Editing a nanobody against a bacterial RNA-binding protein

The target, a bacterial RNA-binding protein: MNKALKNGFPPFLNEQSLMLAIESVCAKYGKVTHLRIIVVKTGKIRKCSCFLRLDSAVAEAELRVNHEVTPFAGDLHFFADVDERWTGPDM

The starting nanobody, numbered sequentially along its chain: QVQLQESGGGLVAAGGSLRLSCAASGNISSSYTLGWYRQAPGKERELVASITYGGSTNYADSVKGRFTISRDNAKNTVYLAMASLKPEDTAVYYCAAQRRYYSDNPDILIIDAPYWGQGTQVTVSS

Predicted structure:
């Protein structure tokens, strides 16, 4: 089934829910200035590699303290899964 | 660099109709999916409807059969025709433009953060 949060982000039913959850969680630290989600379909599950920036280094440091995100290529990164049966038929 | 300007919100009686419009300015390519989201007081923002450049649509179950999304690619404008409105449709409605495209590998989808409009209030009275 859809997996529970590994890094404190809410559970995700589809890519829109994932996007909204990222913005919601990040809002208490700072504004999301960059977000890219790379979705790879694996059977019935869509695996997501999520890359983001916040509007200050302090905000990014606070996010890293409270959530399981890691630096990657200048962004902050984490993985998430999306249950395919909850995503729409198109993008 | 993409700006979204919404119009068409307002107060309407239950059973009534409204048509929302959202004009996108800036460089909107064919990889942009346009959509409408809504947020009621005390609730999370949720997808209402989305439409791809090619015209493929997706609707929330709660609005299927009552709402119709369409877009005019020449004007970079997206519309939401709302019919049979109910009090539970009361919310701030947000237009969104989100770049979504498949890579050269069709199993890999790339999604960027959406651009958001300021929102337009829709209030449905009983």
């Amino acid at each position: 089934m859809n997996k529970a949060l590994k890094n404190g982000f809410p559970p995700f039913l589809n890519e829109q829910s994932l996007m909204l959850a990222i913005e919601s969680v990040c809002a208490k630290y700072g504004k999301v200035t960059h977000l890219r989600i790379i979705v790879v379909k694996t059977g019935k599950i869509r695996k997501c590699s999520c890359f983001l920036r916040l509007d200050s280094a302090v905000a990014e440091a606070e996010l890293r303290v409270n959530h399981e995100v890691t630096p990657f290529a200048g962004d902050l990164h984490f993985f998430a899964d999306v249950d395919e049966r909850w995503t729409g038929p198109d993008m | 660099q993409v700006q979204l300007q919404e119009s068409g919100g307002g107060l309407v009686a239950a059973g009534g109709s409204l048509r929302l419009s959202c004009a996108a300015s800036g460089n909107i390519s064919s990889s942009y999916t346009l959509g409408w989201y809504r947020q009621a007081p005390g609730k999370e923002r949720e997808l209402v409807a989305s439409i791809t450049y090619g015209g493929s649509t997706n609707y929330a179950d709660s609005v299927k059969g009552r709402f119709t999304i369409s877009r005019d690619n020449a004007k970079n404008t997206v519309y939401l025709a709302m019919a049979s409105l109910k009090p539970e449709d009361t919310a701030v409605y947000y237009c969104a433009a989100q770049r979504r495209y498949y890579s050269d590998n069709p199993d890999i989808l790339i999604i960027d953060a959406p651009y958001w409009g300021q929102g337009t209030q829709v209030t449905v009275s009983s």

All structures and outcomes here were predicted by computer, and none was measured.

The first variant changed the binder's threonine 33 to aspartate, threonine 52 to serine, glutamine 98 to lysine and tyrosine 101 to arginine. Thr52 had rested against target Asp90 and Met91, while positions 33, 98 and 101 grazed target Met91, Met19 and Arg36, respectively. The predicted interaction was greatly weakened, and the starting design remained the baseline. No reliable pose emerged, but Arg101 may have repelled target Arg36.

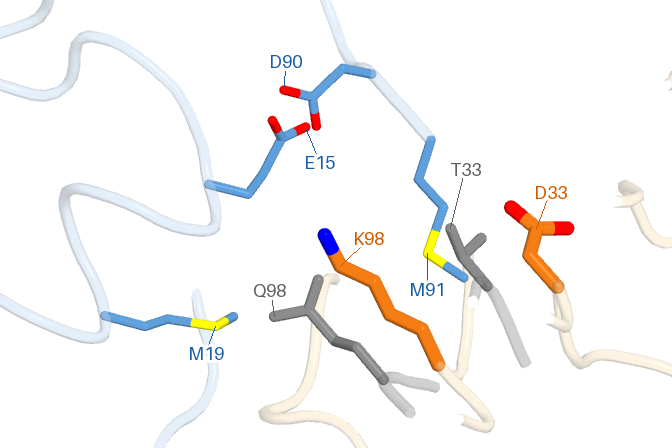
Glutamine 98 to lysine and threonine 33 to aspartate, with old side chains gray, new ones orange, and target Glu15, Met19, Asp90 and Met91 blue. Only one of the repeated predictions is pictured each time, with dashes for its possible hydrogen bonds; some don't hold up in repeat predictions, and the text doesn't count them.

Next came tyrosine 102 to histidine, isoleucine 110 to tyrosine, aspartate 112 to asparagine and proline 114 to glutamate. Tyr102 had contacted target Met91 and Pro114 target Met19; Ile110 lay against target Arg36, with which Asp112 formed a salt bridge. Modelling indicated severely impaired binding. The pose was uncertain, though neutral asparagine could not have kept that bridge.

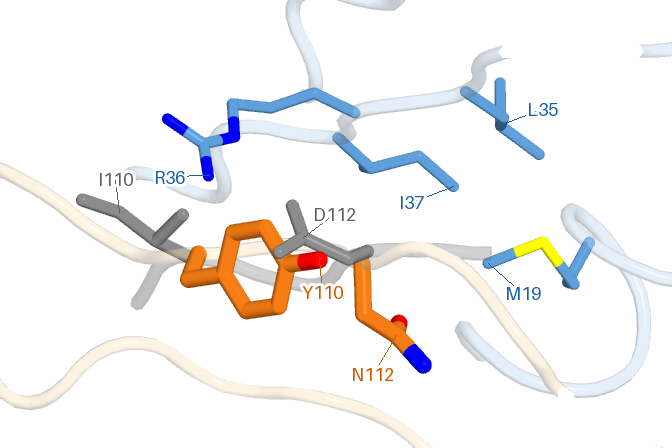
Isoleucine 110 to tyrosine and aspartate 112 to asparagine, overlaid on the baseline pose near target Arg36.

Threonine 33 to aspartate and threonine 52 to serine returned with asparagine 58 to aspartate and alanine 113 to proline. Asn58 had touched target Pro89, and Ala113 hydrogen-bonded to target Leu35, backbone to backbone. The edits left the predicted hold much looser, with no dependable pose. Proline lacks an amide hydrogen and may have disrupted that pairing.

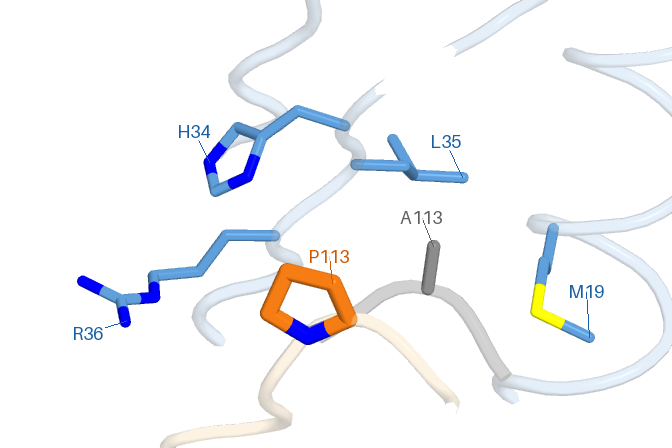
Alanine 113 to proline beside target His34, Leu35 and Arg36.

Another variant combined serine 56 to threonine, aspartate 107 to tyrosine, leucine 109 to tyrosine and isoleucine 111 to glutamine. Ser56 had no steady contact, whereas the other three, in the binder's CDR3 loop, paired with the backbone of target Lys41, Val39 and Ile37, respectively. Predicted binding trailed the baseline badly, and placement was uncertain. Bulkier or more polar side chains may have fitted poorly along this hydrophobic strand.

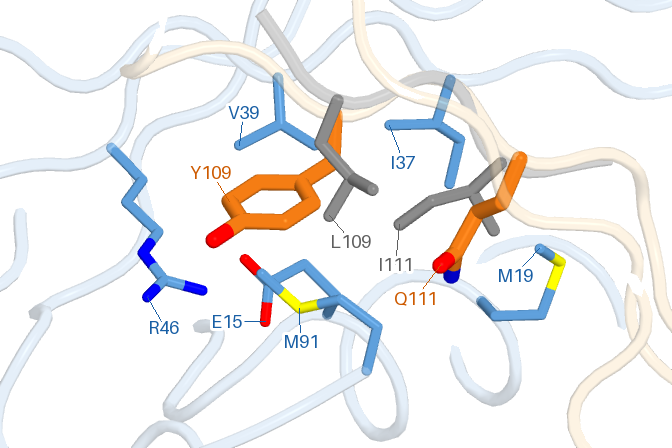
Isoleucine 111 to glutamine and leucine 109 to tyrosine, overlaid on the baseline pose near target Ile37 and Val39.

Asparagine 58 to threonine, tyrosine 101 to arginine, tyrosine 102 to methionine and isoleucine 110 to tryptophan altered residues touching target Pro89, Arg36 and Met91. The modelled interaction was sharply weakened and the pose unresolved. Added charge and bulk around target Arg36 were plausible causes.

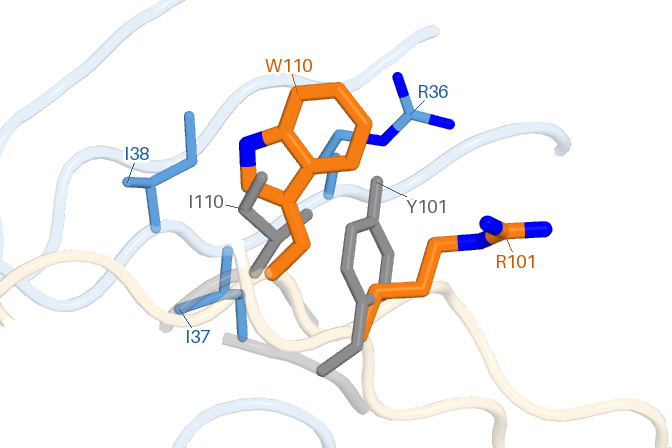
Isoleucine 110 to tryptophan and tyrosine 101 to arginine near target Arg36 and Ile38.

Threonine 52 to valine and aspartate 112 to serine addressed the contact with target Asp90 and Met91 and the bridge to target Arg36. Predictions showed impaired binding. Val52 lost steady contact, and Ser112 only brushed target Leu35. Binder Arg100 gained a salt bridge to target Glu15, apparently too little to offset those losses.

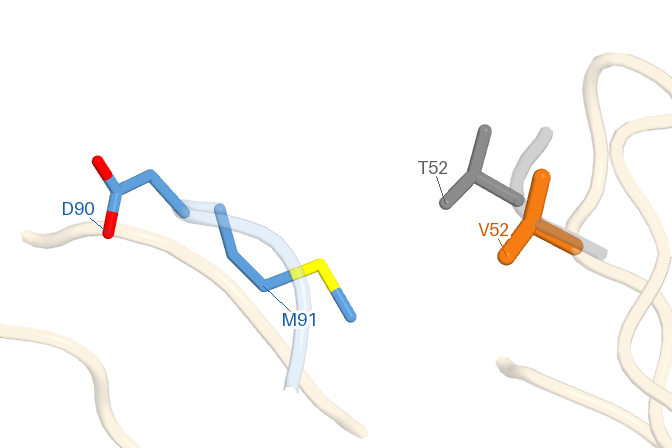
Threonine 52 to valine beside target Asp90 and Met91.

The next edits were threonine 33 to methionine, serine 56 to arginine, arginine 99 to glutamine and isoleucine 110 to aspartate. Arg99 had sat near the like charge of target Arg36, against which Ile110 packed. The expected hold became far looser, without a trustworthy pose. Any relief from repulsion was perhaps outweighed by losing the isoleucine's packing.

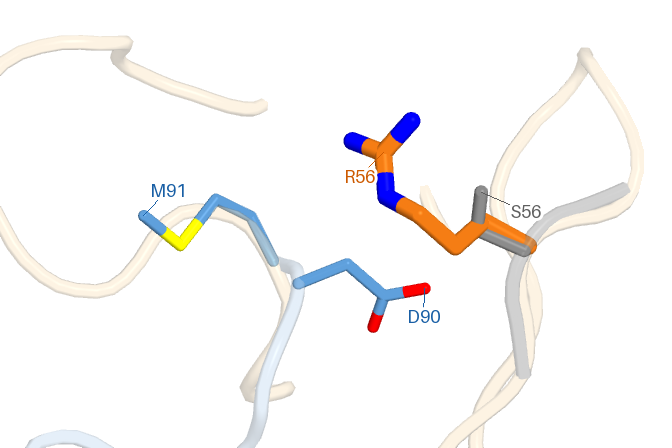
Serine 56 to arginine, overlaid on the baseline pose near target Asp90 and Met91.

Glycine 54 to serine accompanied arginine 100 to tyrosine. Gly54 had no steady partner, and Arg100 leaned on target Met91. Predicted binding resembled that of the baseline, which was retained. Ser54 hydrogen-bonded to the backbone of target Met91, and Tyr100 to that of target Asp90 while touching target Pro89 and Met91. Extra contacts thus brought no evident gain.

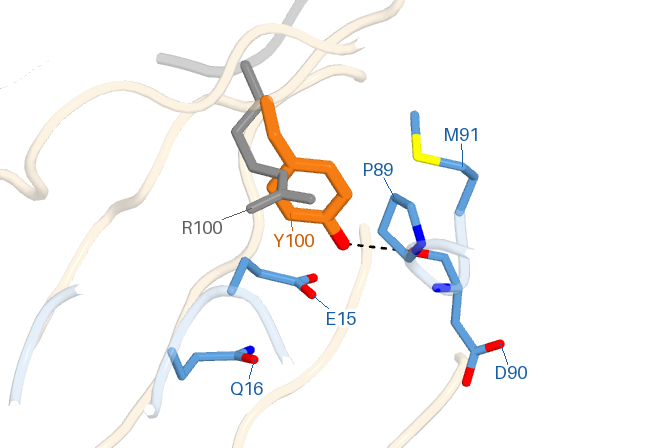
Arginine 100 to tyrosine near target Pro89, Asp90 and Met91.

Glutamine 98 to glycine and proline 114 to aspartate replaced two neighbors of target Met19. The computed interaction was greatly weakened, leaving no credible pose. Aspartate probably made a poor partner for methionine and may have repelled target Glu23.

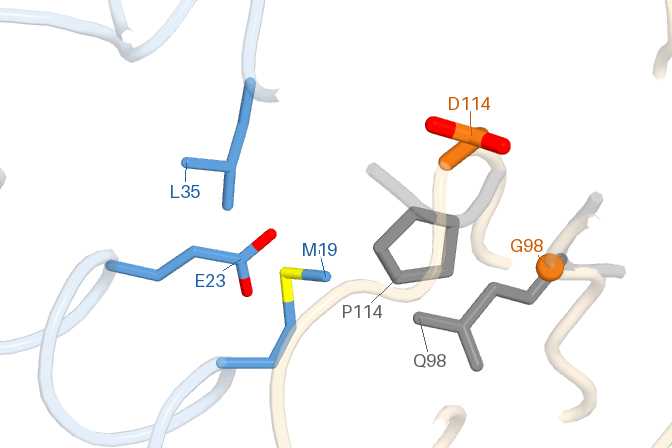
Proline 114 to aspartate and glutamine 98 to glycine, overlaid on the baseline pose near target Met19 and Glu23.

Arginine 100 to serine came with isoleucine 111 to proline. Arg100 had touched target Met91; Ile111 packed against target Glu15 and paired with target Ile37. Modelling gave severely impaired binding and an uncertain pose. Proline may again have interrupted the backbone hydrogen bonding.

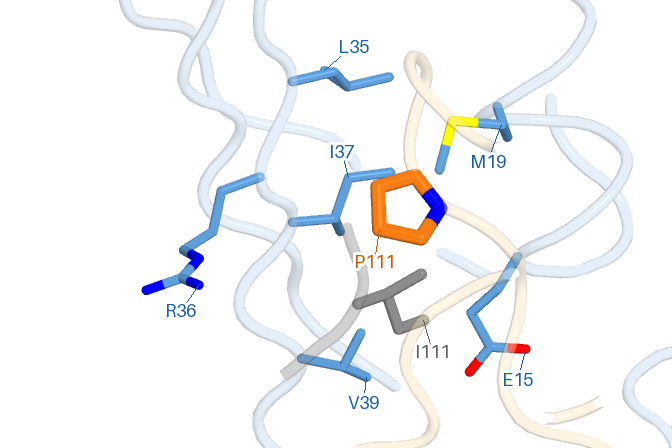
Isoleucine 111 to proline, overlaid on the baseline pose near target Glu15 and Ile37.

Leucine 109 to isoleucine, isoleucine 111 to alanine, aspartate 112 to glutamate and proline 114 to leucine changed the partners of target Val39, Ile37, Arg36 and Met19, respectively. The predicted hold was much looser, with no settled pose. Charge and hydrophobic character were conserved, which suggested that shape also mattered.

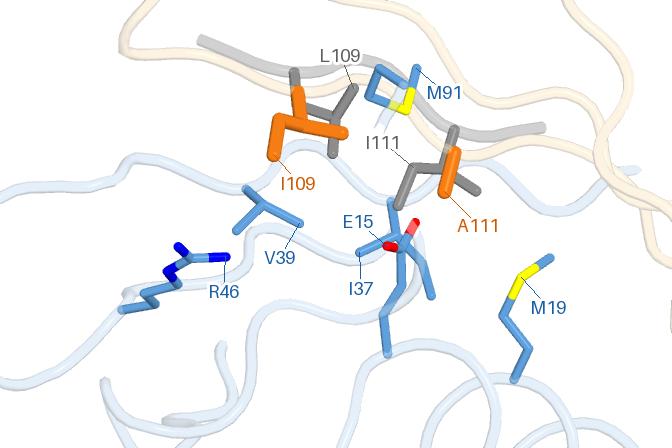
Isoleucine 111 to alanine and leucine 109 to isoleucine near target Ile37, Val39 and Met91.

Serine 56 to arginine, asparagine 58 to glycine, tyrosine 102 to histidine and isoleucine 110 to arginine followed. The last three positions had contacted target Pro89, Met91 and Arg36, respectively. Predicted binding trailed the baseline. Arg56 grazed target Met91, Gly58 and His102 had no steady contacts, and Arg110 approached target Arg36. Lost packing and repulsion probably both contributed.

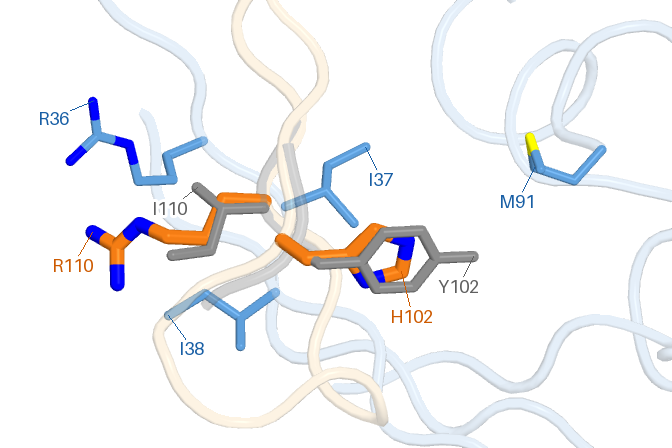
Isoleucine 110 to arginine and tyrosine 102 to histidine near target Arg36 and Met91.

Arginine 100 to tyrosine, beside target Met91, was then paired with isoleucine 108 to tryptophan. Ile108 had skimmed target Ile38, Val39 and Val40. The modelled interaction was drastically weakened and the pose unreliable. Since Tyr100 had been tolerated earlier, the bulky tryptophan was the likelier cause.

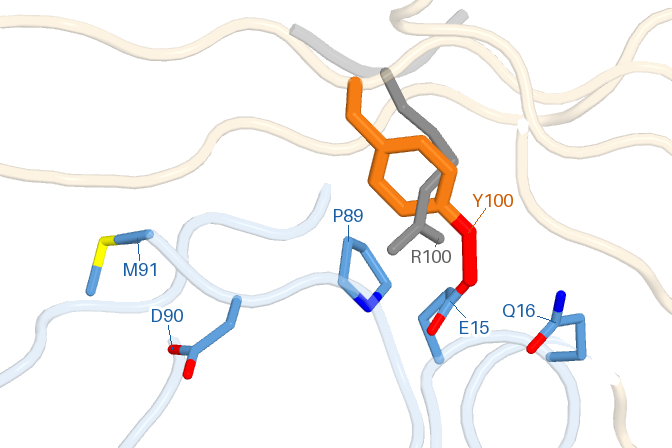
Arginine 100 to tyrosine with target Glu15, Pro89 and Met91.

Aspartate 107 to threonine, leucine 109 to lysine, isoleucine 110 to leucine and proline 114 to asparagine altered contacts with target Lys41, Val39, Arg36 and Met19, respectively. Predictions showed heavily impaired binding and no firm pose. Charged lysine may have been ill suited to the space between target Val39 and Met91.

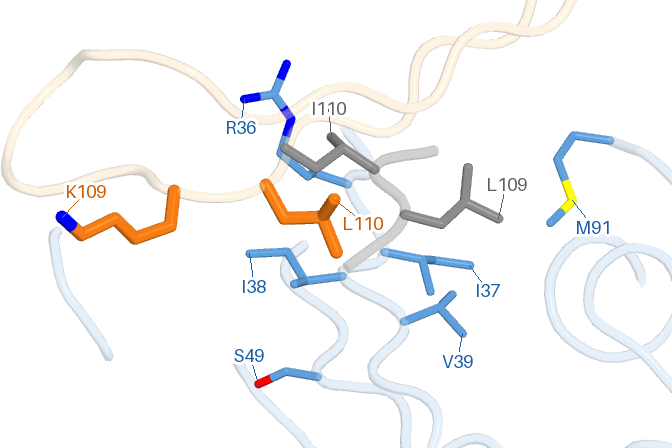
Isoleucine 110 to leucine and leucine 109 to lysine, overlaid on the baseline pose near target Arg36, Val39 and Met91.

Serine 56 to alanine and threonine 57 to asparagine, both without steady contacts, joined isoleucine 108 to threonine and isoleucine 110 to proline, both along the target strand. The expected hold was far looser and placement doubtful. Proline may have distorted the paired segment and lost the packing against target Arg36.

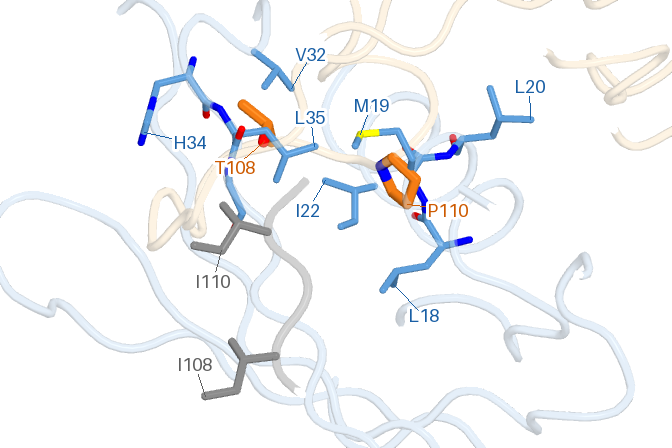
Isoleucine 108 to threonine and isoleucine 110 to proline, overlaid on the baseline pose with target His34, Leu35 and Arg36.

Tyrosine 53 to leucine, glutamine 98 to glutamate, arginine 100 to tyrosine and isoleucine 108 to valine came together. Tyr53 had no steady partner, Gln98 grazed target Met19, Arg100 touched target Met91, and Ile108 skimmed the strand. Predicted binding surpassed the baseline, and all four edits were carried forward. Val108 packed against target Val40, Tyr100 against target Pro89, and unchanged binder Tyr101 hydrogen-bonded to target Arg36. Leu53 still lacked a partner, while Glu98 met target Glu15 despite their like charges. A closer fit may explain the gain, but no edit was isolated.

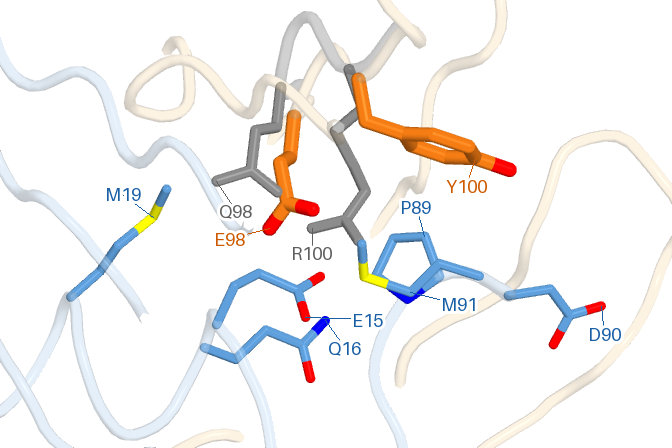
Arginine 100 to tyrosine and glutamine 98 to glutamate near target Glu15, Met19 and Pro89.

On this baseline, tyrosine 100 to asparagine accompanied leucine 109 to serine. Both residues had touched target Pro89, and Leu109 also target Val39 and Met91. The predicted interaction was greatly weakened, with no reliable pose. Small polar side chains probably left this hydrophobic patch uncovered.

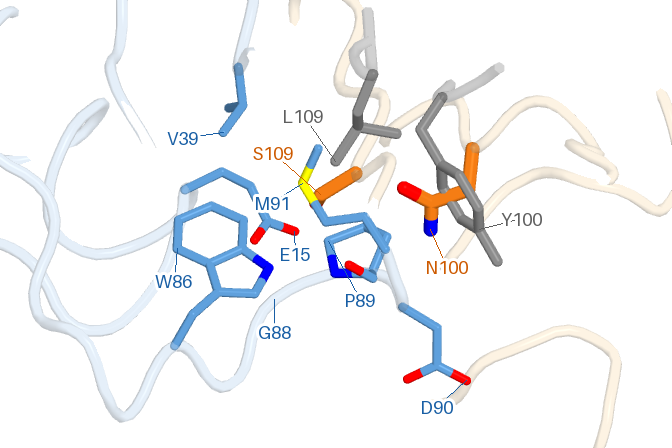
Leucine 109 to serine and tyrosine 100 to asparagine, overlaid on the baseline pose near target Val39, Pro89 and Met91.

Glycine 54 to serine was combined with alanine 113 to serine. Gly54 lacked steady contact, while Ala113 paired with and packed against target Leu35. Modelling indicated improved binding, and both edits were kept. Ser113 preserved those contacts and added a hydrogen bond to the backbone of target Leu35. Ser54 found no steady partner, making Ser113 the likelier contributor, though it was never tested alone.

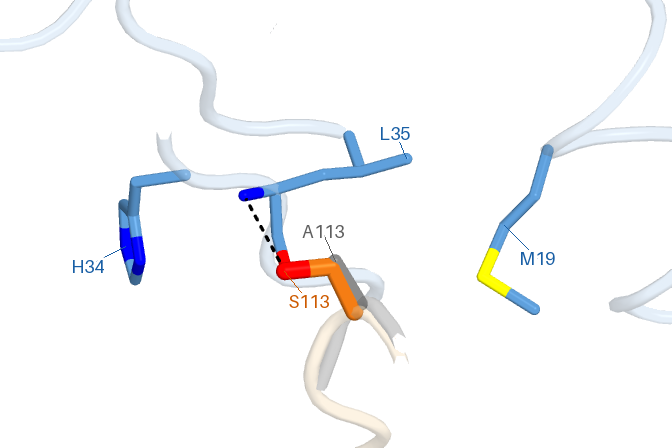
Alanine 113 to serine beside target Met19, His34 and Leu35.

This was the best design, predicted to bind far better than the start: QVQLQESGGGLVAAGGSLRLSCAASGNISSSYTLGWYRQAPGKERELVASITLSGSTNYADSVKGRFTISRDNAKNTVYLAMASLKPEDTAVYYCAAERYYYSDNPDVLIIDSPYWGQGTQVTVSS

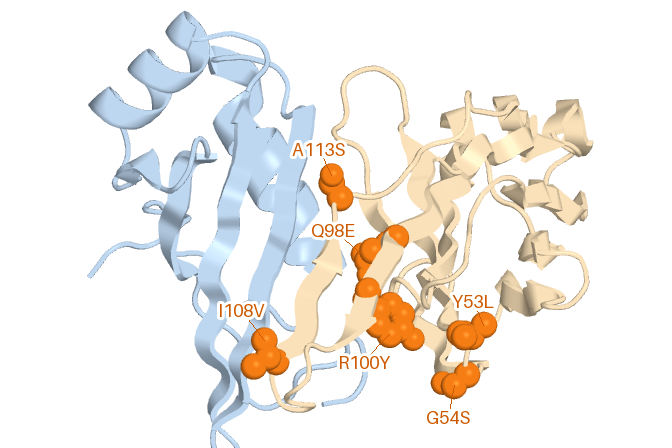
The final complex, target pale blue and binder pale orange, with changed side chains as orange spheres.

The predictions favored a CDR3 whose positions 107, 109, 111 and 113 paired with the target backbone at Lys41, Val39, Ile37 and Leu35. They favored compact valine at binder position 108, leucine at 109 and isoleucine at 111 for hydrophobic packing, and a small hydrogen-bonding serine at 113. Target Arg36 was best served by binder Tyr101, Ile110 and acidic Asp112, target Met19 by binder Pro114, and target Pro89 and Asp90 by binder Tyr100 and Tyr102. Although edits came in groups, the predictions argued against prolines within the paired segment, large rings at binder positions 108 to 110, polar replacements at 109 or 111, positive charge near target Arg36, and loss of its salt bridge.